A nanobody against a STAS/SEC14 domain protein

A glutamate near the end of a helix marks this site on a STAS/SEC14 domain-containing protein from Alphaproteobacteria. Beside the helix lie strands bearing hydrophobic and aromatic side chains. All structures and binding effects here are computed, and they may be mistaken.

The target sequence: MSVELEFDEAAGFYVVRYLGEVDTDVIAQIIKGMRESEHYKTMLGAVWDFRSADLSSMTLSGMQSVWSSQSIQPSRTDLRVASVFSRVPDGLILHLWQSAAPSSVGMERRYFTDMGAARRWVAGSD

The starting nanobody: QVQLVESGGGLVQVGGSLRLSCVVSGSIENYWVLGWYRQAPGKRREMVADIIGGVGILYAGSVKGRFTISRDNAKKTSYLQMNNVKPEDTGVYYCRLANGDEYWGQGTQVTVSS

The two are predicted to dock like this:
């Protein structure tokens, strides 16, 4: 697997392109790294591009670990986080993604199949 | 616990190349951010390059295409390869590691001469 990271300076958000097999520990590490990056205090959010990712190895416990790392983050409830898939995920994957998020994660989250729509939403253009 | 020691700074001619090294005591694989920052005279310290989550690489726009960050986990070392250097690359270069705690090296001076 590989991860490509970009910060869109004009729009004010990260773009994370995840290619190949998904490792939720890597996702959690990237989230922790973003919190400690220079862009964190001013960023509007992030777009996670999973269109080339292999989601077949994702588990409920792996996703709960990702949400636990976000719940420990104290400060940024105003962020928008988009996830982009090549097609609408089946209900089980979407359920895992949504159901693992604890109520203490206050940021807005949405799922998309179009990168342009995701970018506009994170930037506040809906 | 974690200590960072930079080396490889010095004088380099415009258009030349230089490789900075940062030796890390402890495991480099358990960091959330490992990066290089620089401070030019009279300016704020700025990010040059970061490895985020062990895999995500981000560069400042002013160095993209000219500098390359890398690591060697066996040697516990991070590298910054600086190619086609410019006078504005002059400054003190610092290695930074964040893993819940934040660590900085002492810095290594890079001076680009015309």
């Amino acid at each position: 697997m590989s991860v490509e990271l970009e910060f869109d300076e004009a729009a004010g958000f990260y773009v994370v392109r995840y290619l190949g097999e998904v490792d939720t520990d890597v996702i959690a590490q990237i989230i922790k790294g973003m919190r400690e990056s220079e862009h964190y205090k001013t960023m509007l959010g992030a777009v996670w591009d999973f269109r080339s990712a292999d989601l077949s190895s994702m588990t409920l416990s792996g996703m709960q670990s990702v949400w636990s790392s976000q719940s420990i983050q104290p400060s940024r409830t105003d962020l928008r986080v988009a996830s982009v898939f090549s097609r609408v995920p089946d209900g089980l994957i979407l359920h895992l993604w949504q159901s693992a998020a604890p109520s203490s994660v206050g940021m807005e989250r949405r799922y998309f199949t179009d990168m342009g729509a995701a970018r506009r939403w994170v930037a506040g253009s809906d | 616990q974690v200590q960072l020691v930079e080396s490889g700074g010095g004088l380099v001619q415009v258009g030349g190349s230089l490789r900075l090294s940062c030796v890390v005591s402890g495991s480099i694989e358990n960091y959330w951010v490992l990066g290089w920052y620089r401070q030019a005279p009279g300016k704020r310290r700025e990010m040059v390059a970061d490895i985020i989550g062990g895999v995500g690489i981000l560069y400042a726009g002013s160095v993209k295409g000219r500098f390359t960050i890398s690591r060697d986990n066996a040697k516990k070392t991070s590298y910054l390869q600086m190619n086609n250097v410019k006078p504005e690359d002059t400054g003190v270069y610092y290695c930074r590691l964040a893993n819940g705690d934040e660590y900085w090296g002492q810095g290594t001076q890079v001076t680009v001469s015309s």

Numbering runs sequentially along each chain, without an antibody scheme. The nanobody's CDR1 and CDR3 loops meet the helix around target Glu36, while CDR2 spans helix and strands. Replacements are always in the nanobody, and each design is made from and compared with the reference, the best so far.

What does p.Leu58Arg + p.Arg96Gly + p.Ala98Val do? Leu58 rests on target Leu5, Glu6 and Phe7, Arg96 hydrogen-bonds to the backbone of target Glu36, and Ala98 lies against that glutamate. The design ranks far worse, with no reliable pose. Putting charge on a hydrophobic patch and removing the arginine could each be costly.

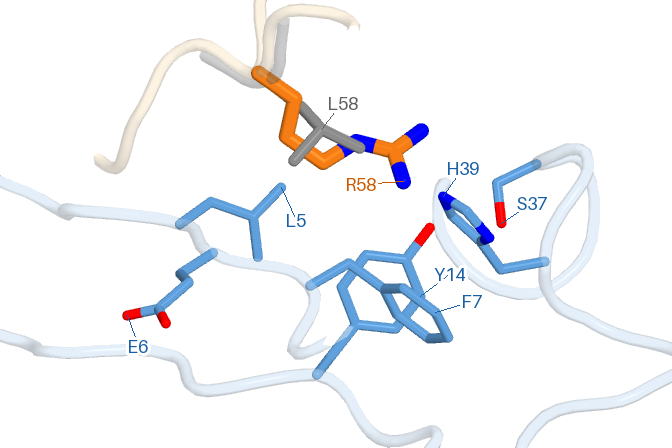
p.Leu58Arg overlaid on the earlier pose near target Leu5, Glu6 and Phe7, with the old side chain gray, the new one orange and target residues blue. Each close-up shows one of several predicted models, with close polar atoms joined by dashes; the description keeps to bonds found in a majority of the models.

How does p.Gly53Asn fare, where the CDR2 glycine grazes target Gln29 and Ile30? It is predicted to diminish binding sharply. No dependable complex emerges, perhaps because the loop needs glycine's small size or backbone freedom.

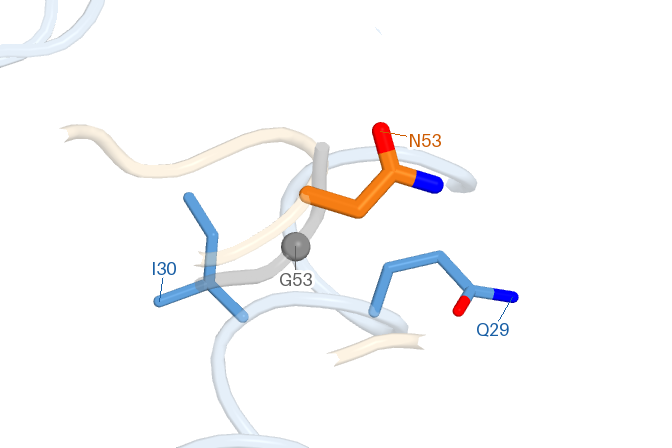
p.Gly53Asn overlaid on the earlier pose beside target Gln29 and Ile30.

What about p.Trp32Tyr, in CDR1, where tryptophan lies against target Lys32 and Glu36? This ranks better and becomes the reference. Tyrosine contacts target Gln29 and Lys32, and nanobody Asn99 gains a backbone hydrogen bond to target Glu36. The smaller ring may fit the helix more comfortably.

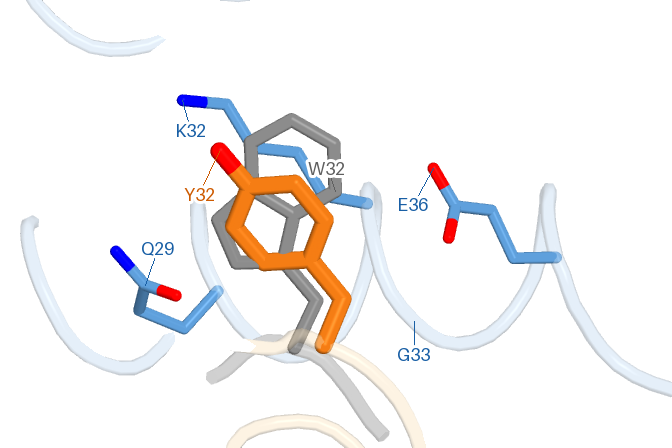
p.Trp32Tyr with target Gln29, Lys32 and Glu36.

What comes of p.Gly53Pro + p.Ile57Tyr + p.Leu58Lys? Gly53 skims the target helix, Ile57 brushes target Leu5, and Leu58 now sits on target Glu6, Phe7 and Tyr14. The predicted loss is large, and the pose uncertain. Proline may distort CDR2, and lysine may suit the aromatic patch poorly.

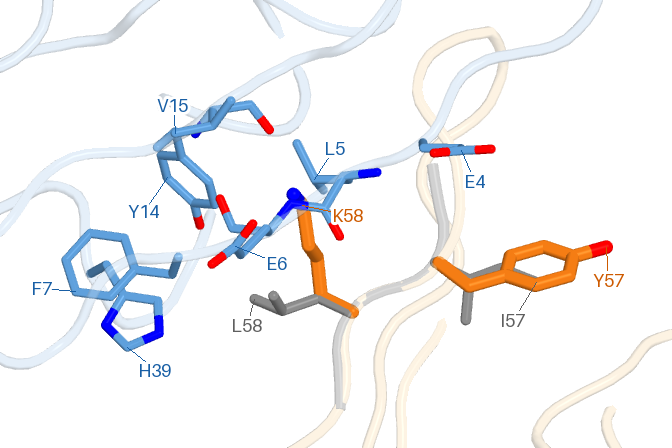
p.Leu58Lys and p.Ile57Tyr overlaid on the earlier pose near target Leu5, Phe7 and Tyr14.

How does p.Tyr32Glu + p.Val33Ile + p.Ile57Met compare? Tyr32 covers target Gln29 and Lys32, Val33 meets target Gly33 and Glu36, and Ile57 is marginal. It ranks far worse and finds no convincing placement. Trading a ring for an acid near target Glu36 is one possible cause.

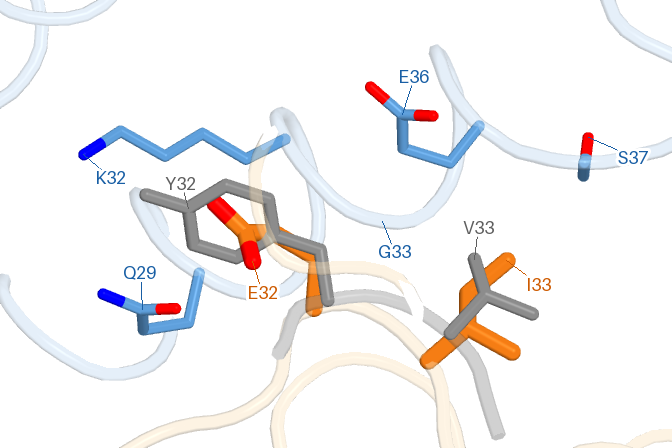
p.Tyr32Glu and p.Val33Ile by target Gln29, Lys32 and Glu36.

What happens with p.Gly100Asn, at a CDR3 glycine whose backbone hydrogen-bonds to target Glu36? A large predicted loss follows, leaving the binding mode unresolved. That bond may depend on a loop shape that glycine adopts most easily.

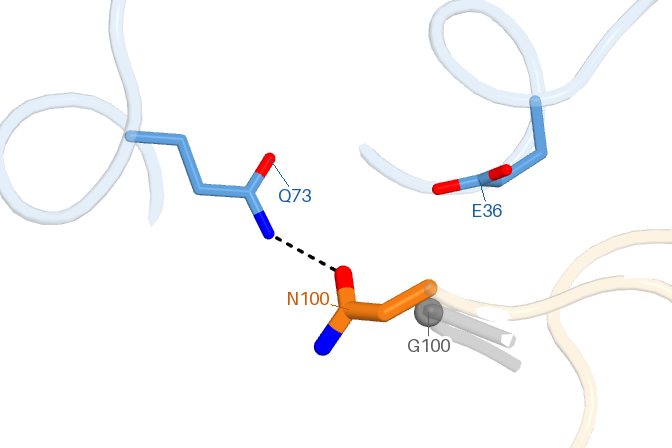
p.Gly100Asn with target Glu36 and Gln73.

And p.Val33Leu + p.Ile57Lys + p.Asp101Gly? Val33 contacts target Gly33 and Glu36, while Ile57 and Asp101 only brush target Leu5 and Glu36, respectively. The combination is predicted to boost binding, and all three replacements enter the reference. Leu33 reaches target Glu36 and Ser37, Lys57 stays marginal, and Gly101 makes no lasting contact. Nanobody Ile52 gains packing against target Ile30, while Asn99 loses its hydrogen bond. Leucine's reach or the removal of an acid near the target glutamate could help, but their effects cannot be separated.

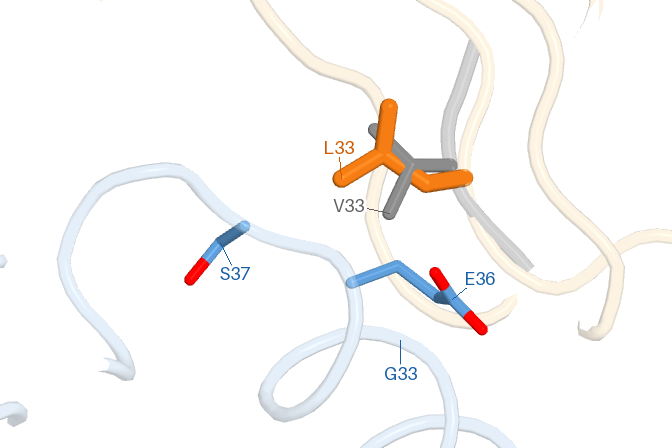
p.Val33Leu with target Gly33, Glu36 and Ser37.

Does p.Glu102Asp matter, at a CDR3 position with no persistent target contact? The design ranks about the same, so the reference stays. Aspartate also stays clear of the target and keeps the charge, which probably explains the tie.

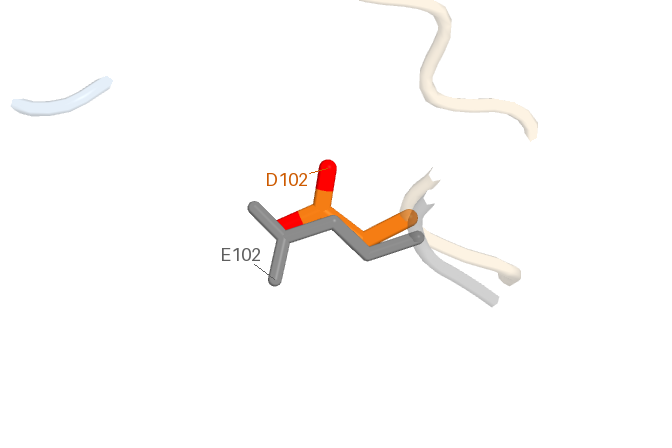
p.Glu102Asp, with no target residue close enough to draw.

Where does p.Gly56Pro + p.Lys57Arg + p.Gly100Pro lead? Gly56 and Lys57 lightly touch target Leu5, and Gly100 makes its backbone bond to target Glu36. Predicted binding diminishes greatly, with no trustworthy pose. Proline restricts the backbone and lacks an amide hydrogen, so either loop could be disrupted.

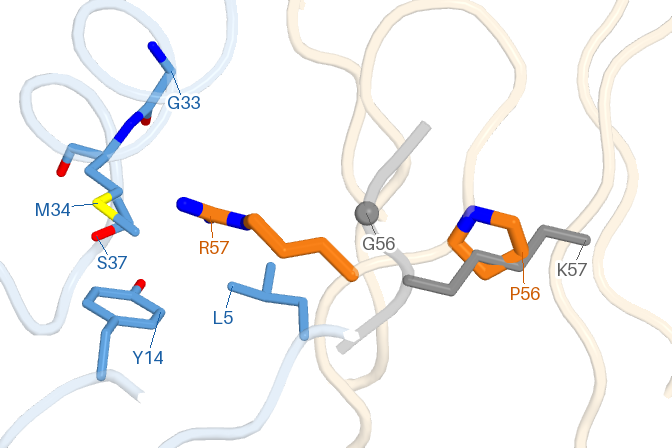
p.Lys57Arg and p.Gly56Pro overlaid on the earlier pose near target Leu5 and Tyr14.

What does p.Leu58Tyr make of the leucine's seat on target Glu6, Phe7 and Tyr14? It ranks far worse. Tyrosine packs against target Phe7 and His39 and hydrogen-bonds to Glu9, but leaves Glu6 and Tyr14. The new bond apparently cannot make up for leucine's fit.

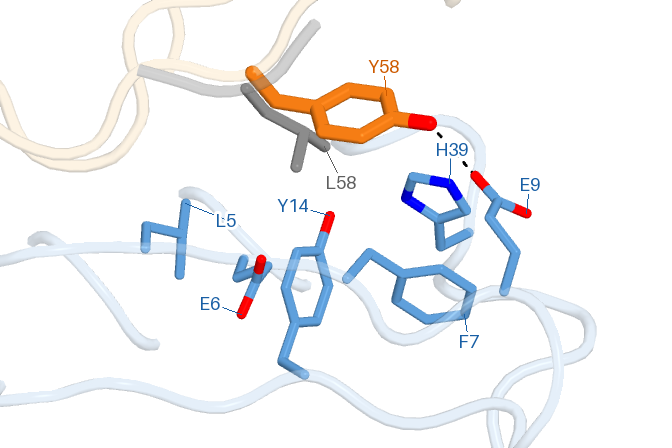
p.Leu58Tyr among target Phe7, Glu9, Tyr14 and His39.

How about p.Tyr32Leu + p.Leu33Thr + p.Leu58Thr? Tyr32 and Leu33 lie along the target from Gln29 to Ser37, and Leu58 occupies the aromatic patch. The result is a large predicted loss without a settled pose. All three side chains shrink, plausibly leaving too little packing.

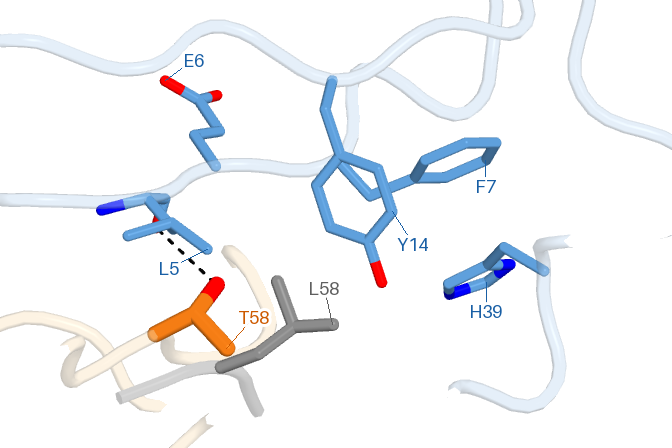
p.Leu58Thr near target Glu6, Phe7 and Tyr14.

What follows from p.Tyr32Phe + p.Gly53Tyr + p.Gly56Thr? Tyr32 rests on target Gln29 and Lys32, and the glycines skim the target helix and Leu5, respectively. This ranks far worse and cannot be placed reliably. Crowding at position 53 would fit the earlier asparagine result.

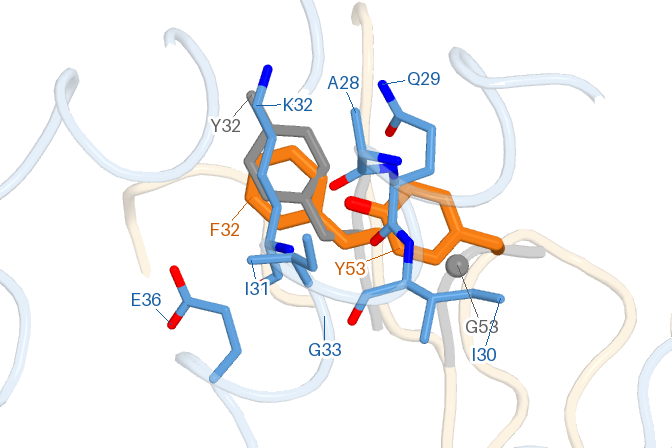
p.Gly53Tyr and p.Tyr32Phe overlaid on the earlier pose by target Gln29, Ile30 and Lys32.

What is the effect of p.Ile52Leu + p.Gly53Glu + p.Leu58Asn? Ile52 nestles among target Leu5, Tyr14, Ile30, Gly33 and Met34, with Gly53 by the helix and Leu58 on the strands. Binding is predicted to diminish steeply, and the pose is doubtful. Polar groups in this largely hydrophobic region may be responsible.

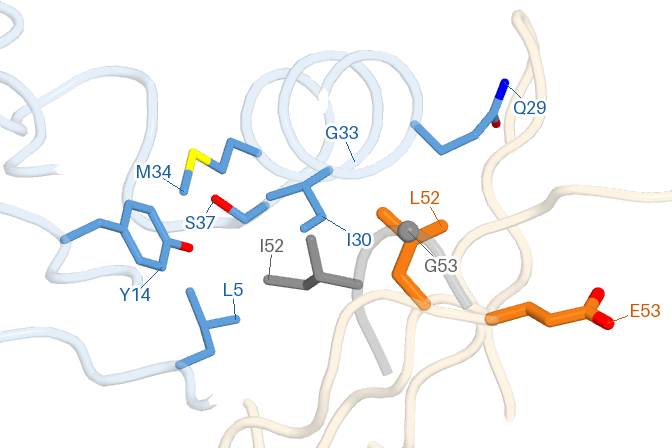
p.Ile52Leu and p.Gly53Glu overlaid on the earlier pose near target Leu5, Gln29, Ile30 and Met34.

How does p.Tyr32Trp + p.Leu33Val + p.Leu58Asn turn out? It changes the CDR1 pair on target Gln29, Lys32, Glu36 and Ser37, plus the leucine on target Phe7 and Tyr14. It ranks far worse. Trp32 and Val33 resume their starting contacts, and Asn58 hydrogen-bonds to the backbone of target Phe7. Nanobody Tyr37 gains a hydrogen bond to target Glu38, and nanobody Lys64 a salt bridge to target Glu6. These polar links seem not to repay the altered packing.

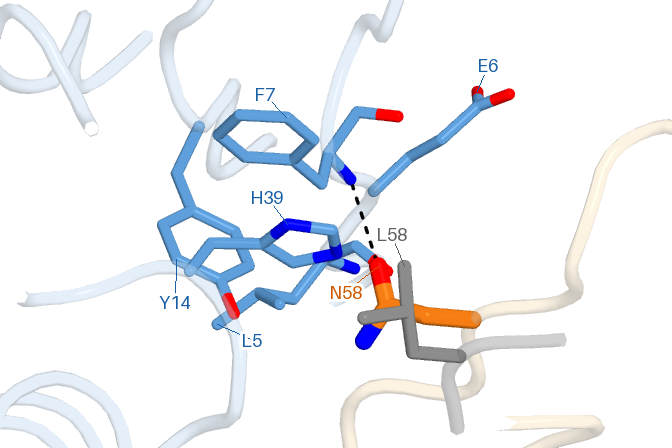
p.Leu58Asn near target Glu6, Phe7 and Tyr14.

What does p.Tyr32Phe do alone, where tyrosine meets target Gln29 and Lys32? Predicted binding is essentially unchanged, and the reference keeps tyrosine. Phenylalanine makes the same contacts, so the hydroxyl looks dispensable. The earlier loss involving this replacement therefore probably came from the glycine changes.

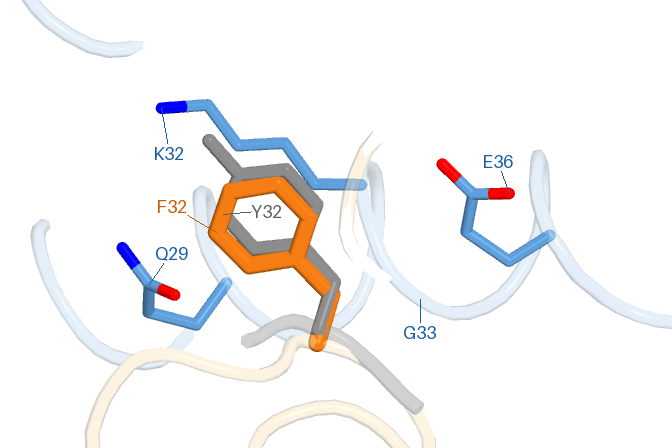
p.Tyr32Phe against target Gln29 and Lys32.

What about p.Tyr32Ala + p.Gly53Ala + p.Gly56Ser, at that same ring and the glycines bordering target Gln29, Ile30 and Leu5? The predicted loss is large. Ala32 touches target Lys32 and makes a backbone hydrogen bond to Gln29. Ala53 packs against target Gln29 and Ile30, and Ser56 rests on target Leu5, hydrogen-bonding to its backbone and that of Val3. However, nanobody Ile52 and Val55 both lose target Ile30, and Ile52 also loses target Tyr14, suggesting that CDR2 is pushed out of place.

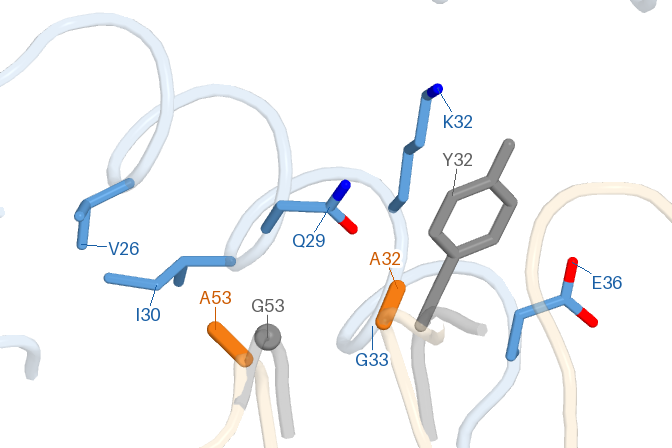
p.Tyr32Ala and p.Gly53Ala by target Gln29, Ile30 and Lys32.

How does p.Tyr32Leu + p.Ile52Tyr + p.Gly56Ala perform? Tyr32 lies on the target helix, Ile52 sits between helix and strands, and Gly56 grazes target Leu5. The design ranks far worse. Leu32 keeps only target Lys32, while Tyr52 retains isoleucine's contacts, adds target Ser37 and hydrogen-bonds to target Tyr14. Ala56 meets target Val3, Leu5 and Ile30. Elsewhere in the nanobody, Val55 loses target Val3, Leu58 gains target Leu5, and Lys64 forms a salt bridge with target Glu6. These contacts do not readily explain the loss, though the missing ring at 32 or bulk at 52 may contribute.

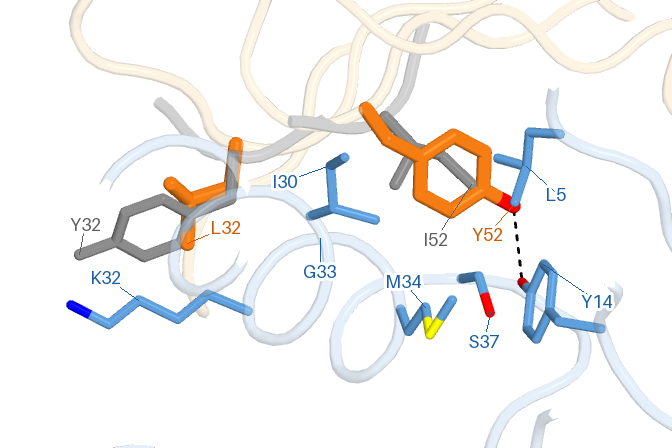
p.Ile52Tyr and p.Tyr32Leu near target Tyr14, Ile30 and Lys32.

What does p.Tyr31Ile + p.Gly56Ala + p.Lys57Ile bring? Tyr31 only brushes target Gln29, and the other two are just within reach of target Leu5. It gives a predicted gain and becomes the reference. Ile31 and the restored Ile57 stay peripheral, and nanobody Ile52 loses target Tyr14, but Ala56 packs against target Val3 and Leu5. Its methyl group may fill a small hydrophobic gap, although no design tests it alone.

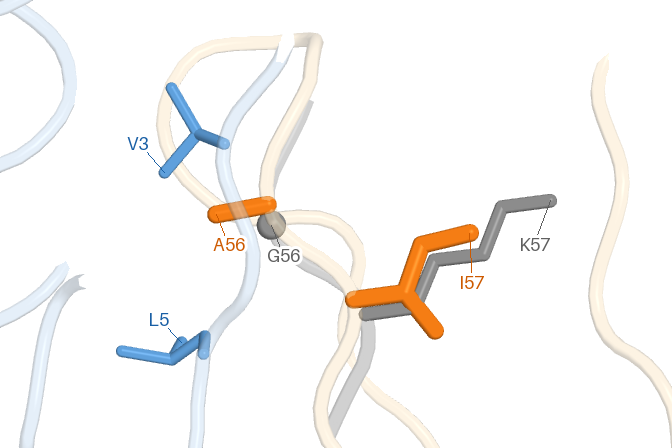
p.Gly56Ala and p.Lys57Ile beside target Val3 and Leu5.

This last design is the best overall, ranking far better than the start, with a confidently modelled interface. It carries p.Tyr31Ile + p.Trp32Tyr + p.Val33Leu + p.Gly56Ala + p.Asp101Gly.

The final sequence: QVQLVESGGGLVQVGGSLRLSCVVSGSIENIYLLGWYRQAPGKRREMVADIIGGVAILYAGSVKGRFTISRDNAKKTSYLQMNNVKPEDTGVYYCRLANGGEYWGQGTQVTVSS

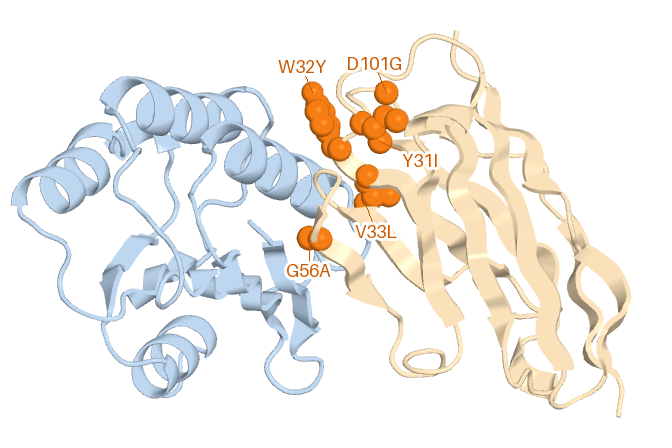
The final complex, with the target pale blue, the nanobody pale orange and side chains that differ from the start as orange spheres.

The predictions favor compact hydrophobic side chains in CDR2: Ile52, Val55 and Ala56 over the patch formed by target Val3, Leu5 and Ile30, and Leu58 against target Phe7 and Tyr14. Along the helix, they favor tyrosine or phenylalanine at nanobody position 32. In the best design, Leu33 and Ala98 pack against target Glu36, Arg96 holds it with a salt bridge and a hydrogen bond to its backbone, and the backbone of framework Met47 bonds to target Glu38.

They also favor keeping nanobody Gly53, Leu58 and Gly100. Every design that replaces one ranks far worse, although only one alternative at each is tested alone. Above all, they advise against giving up close hydrophobic packing for extra hydrogen bonds.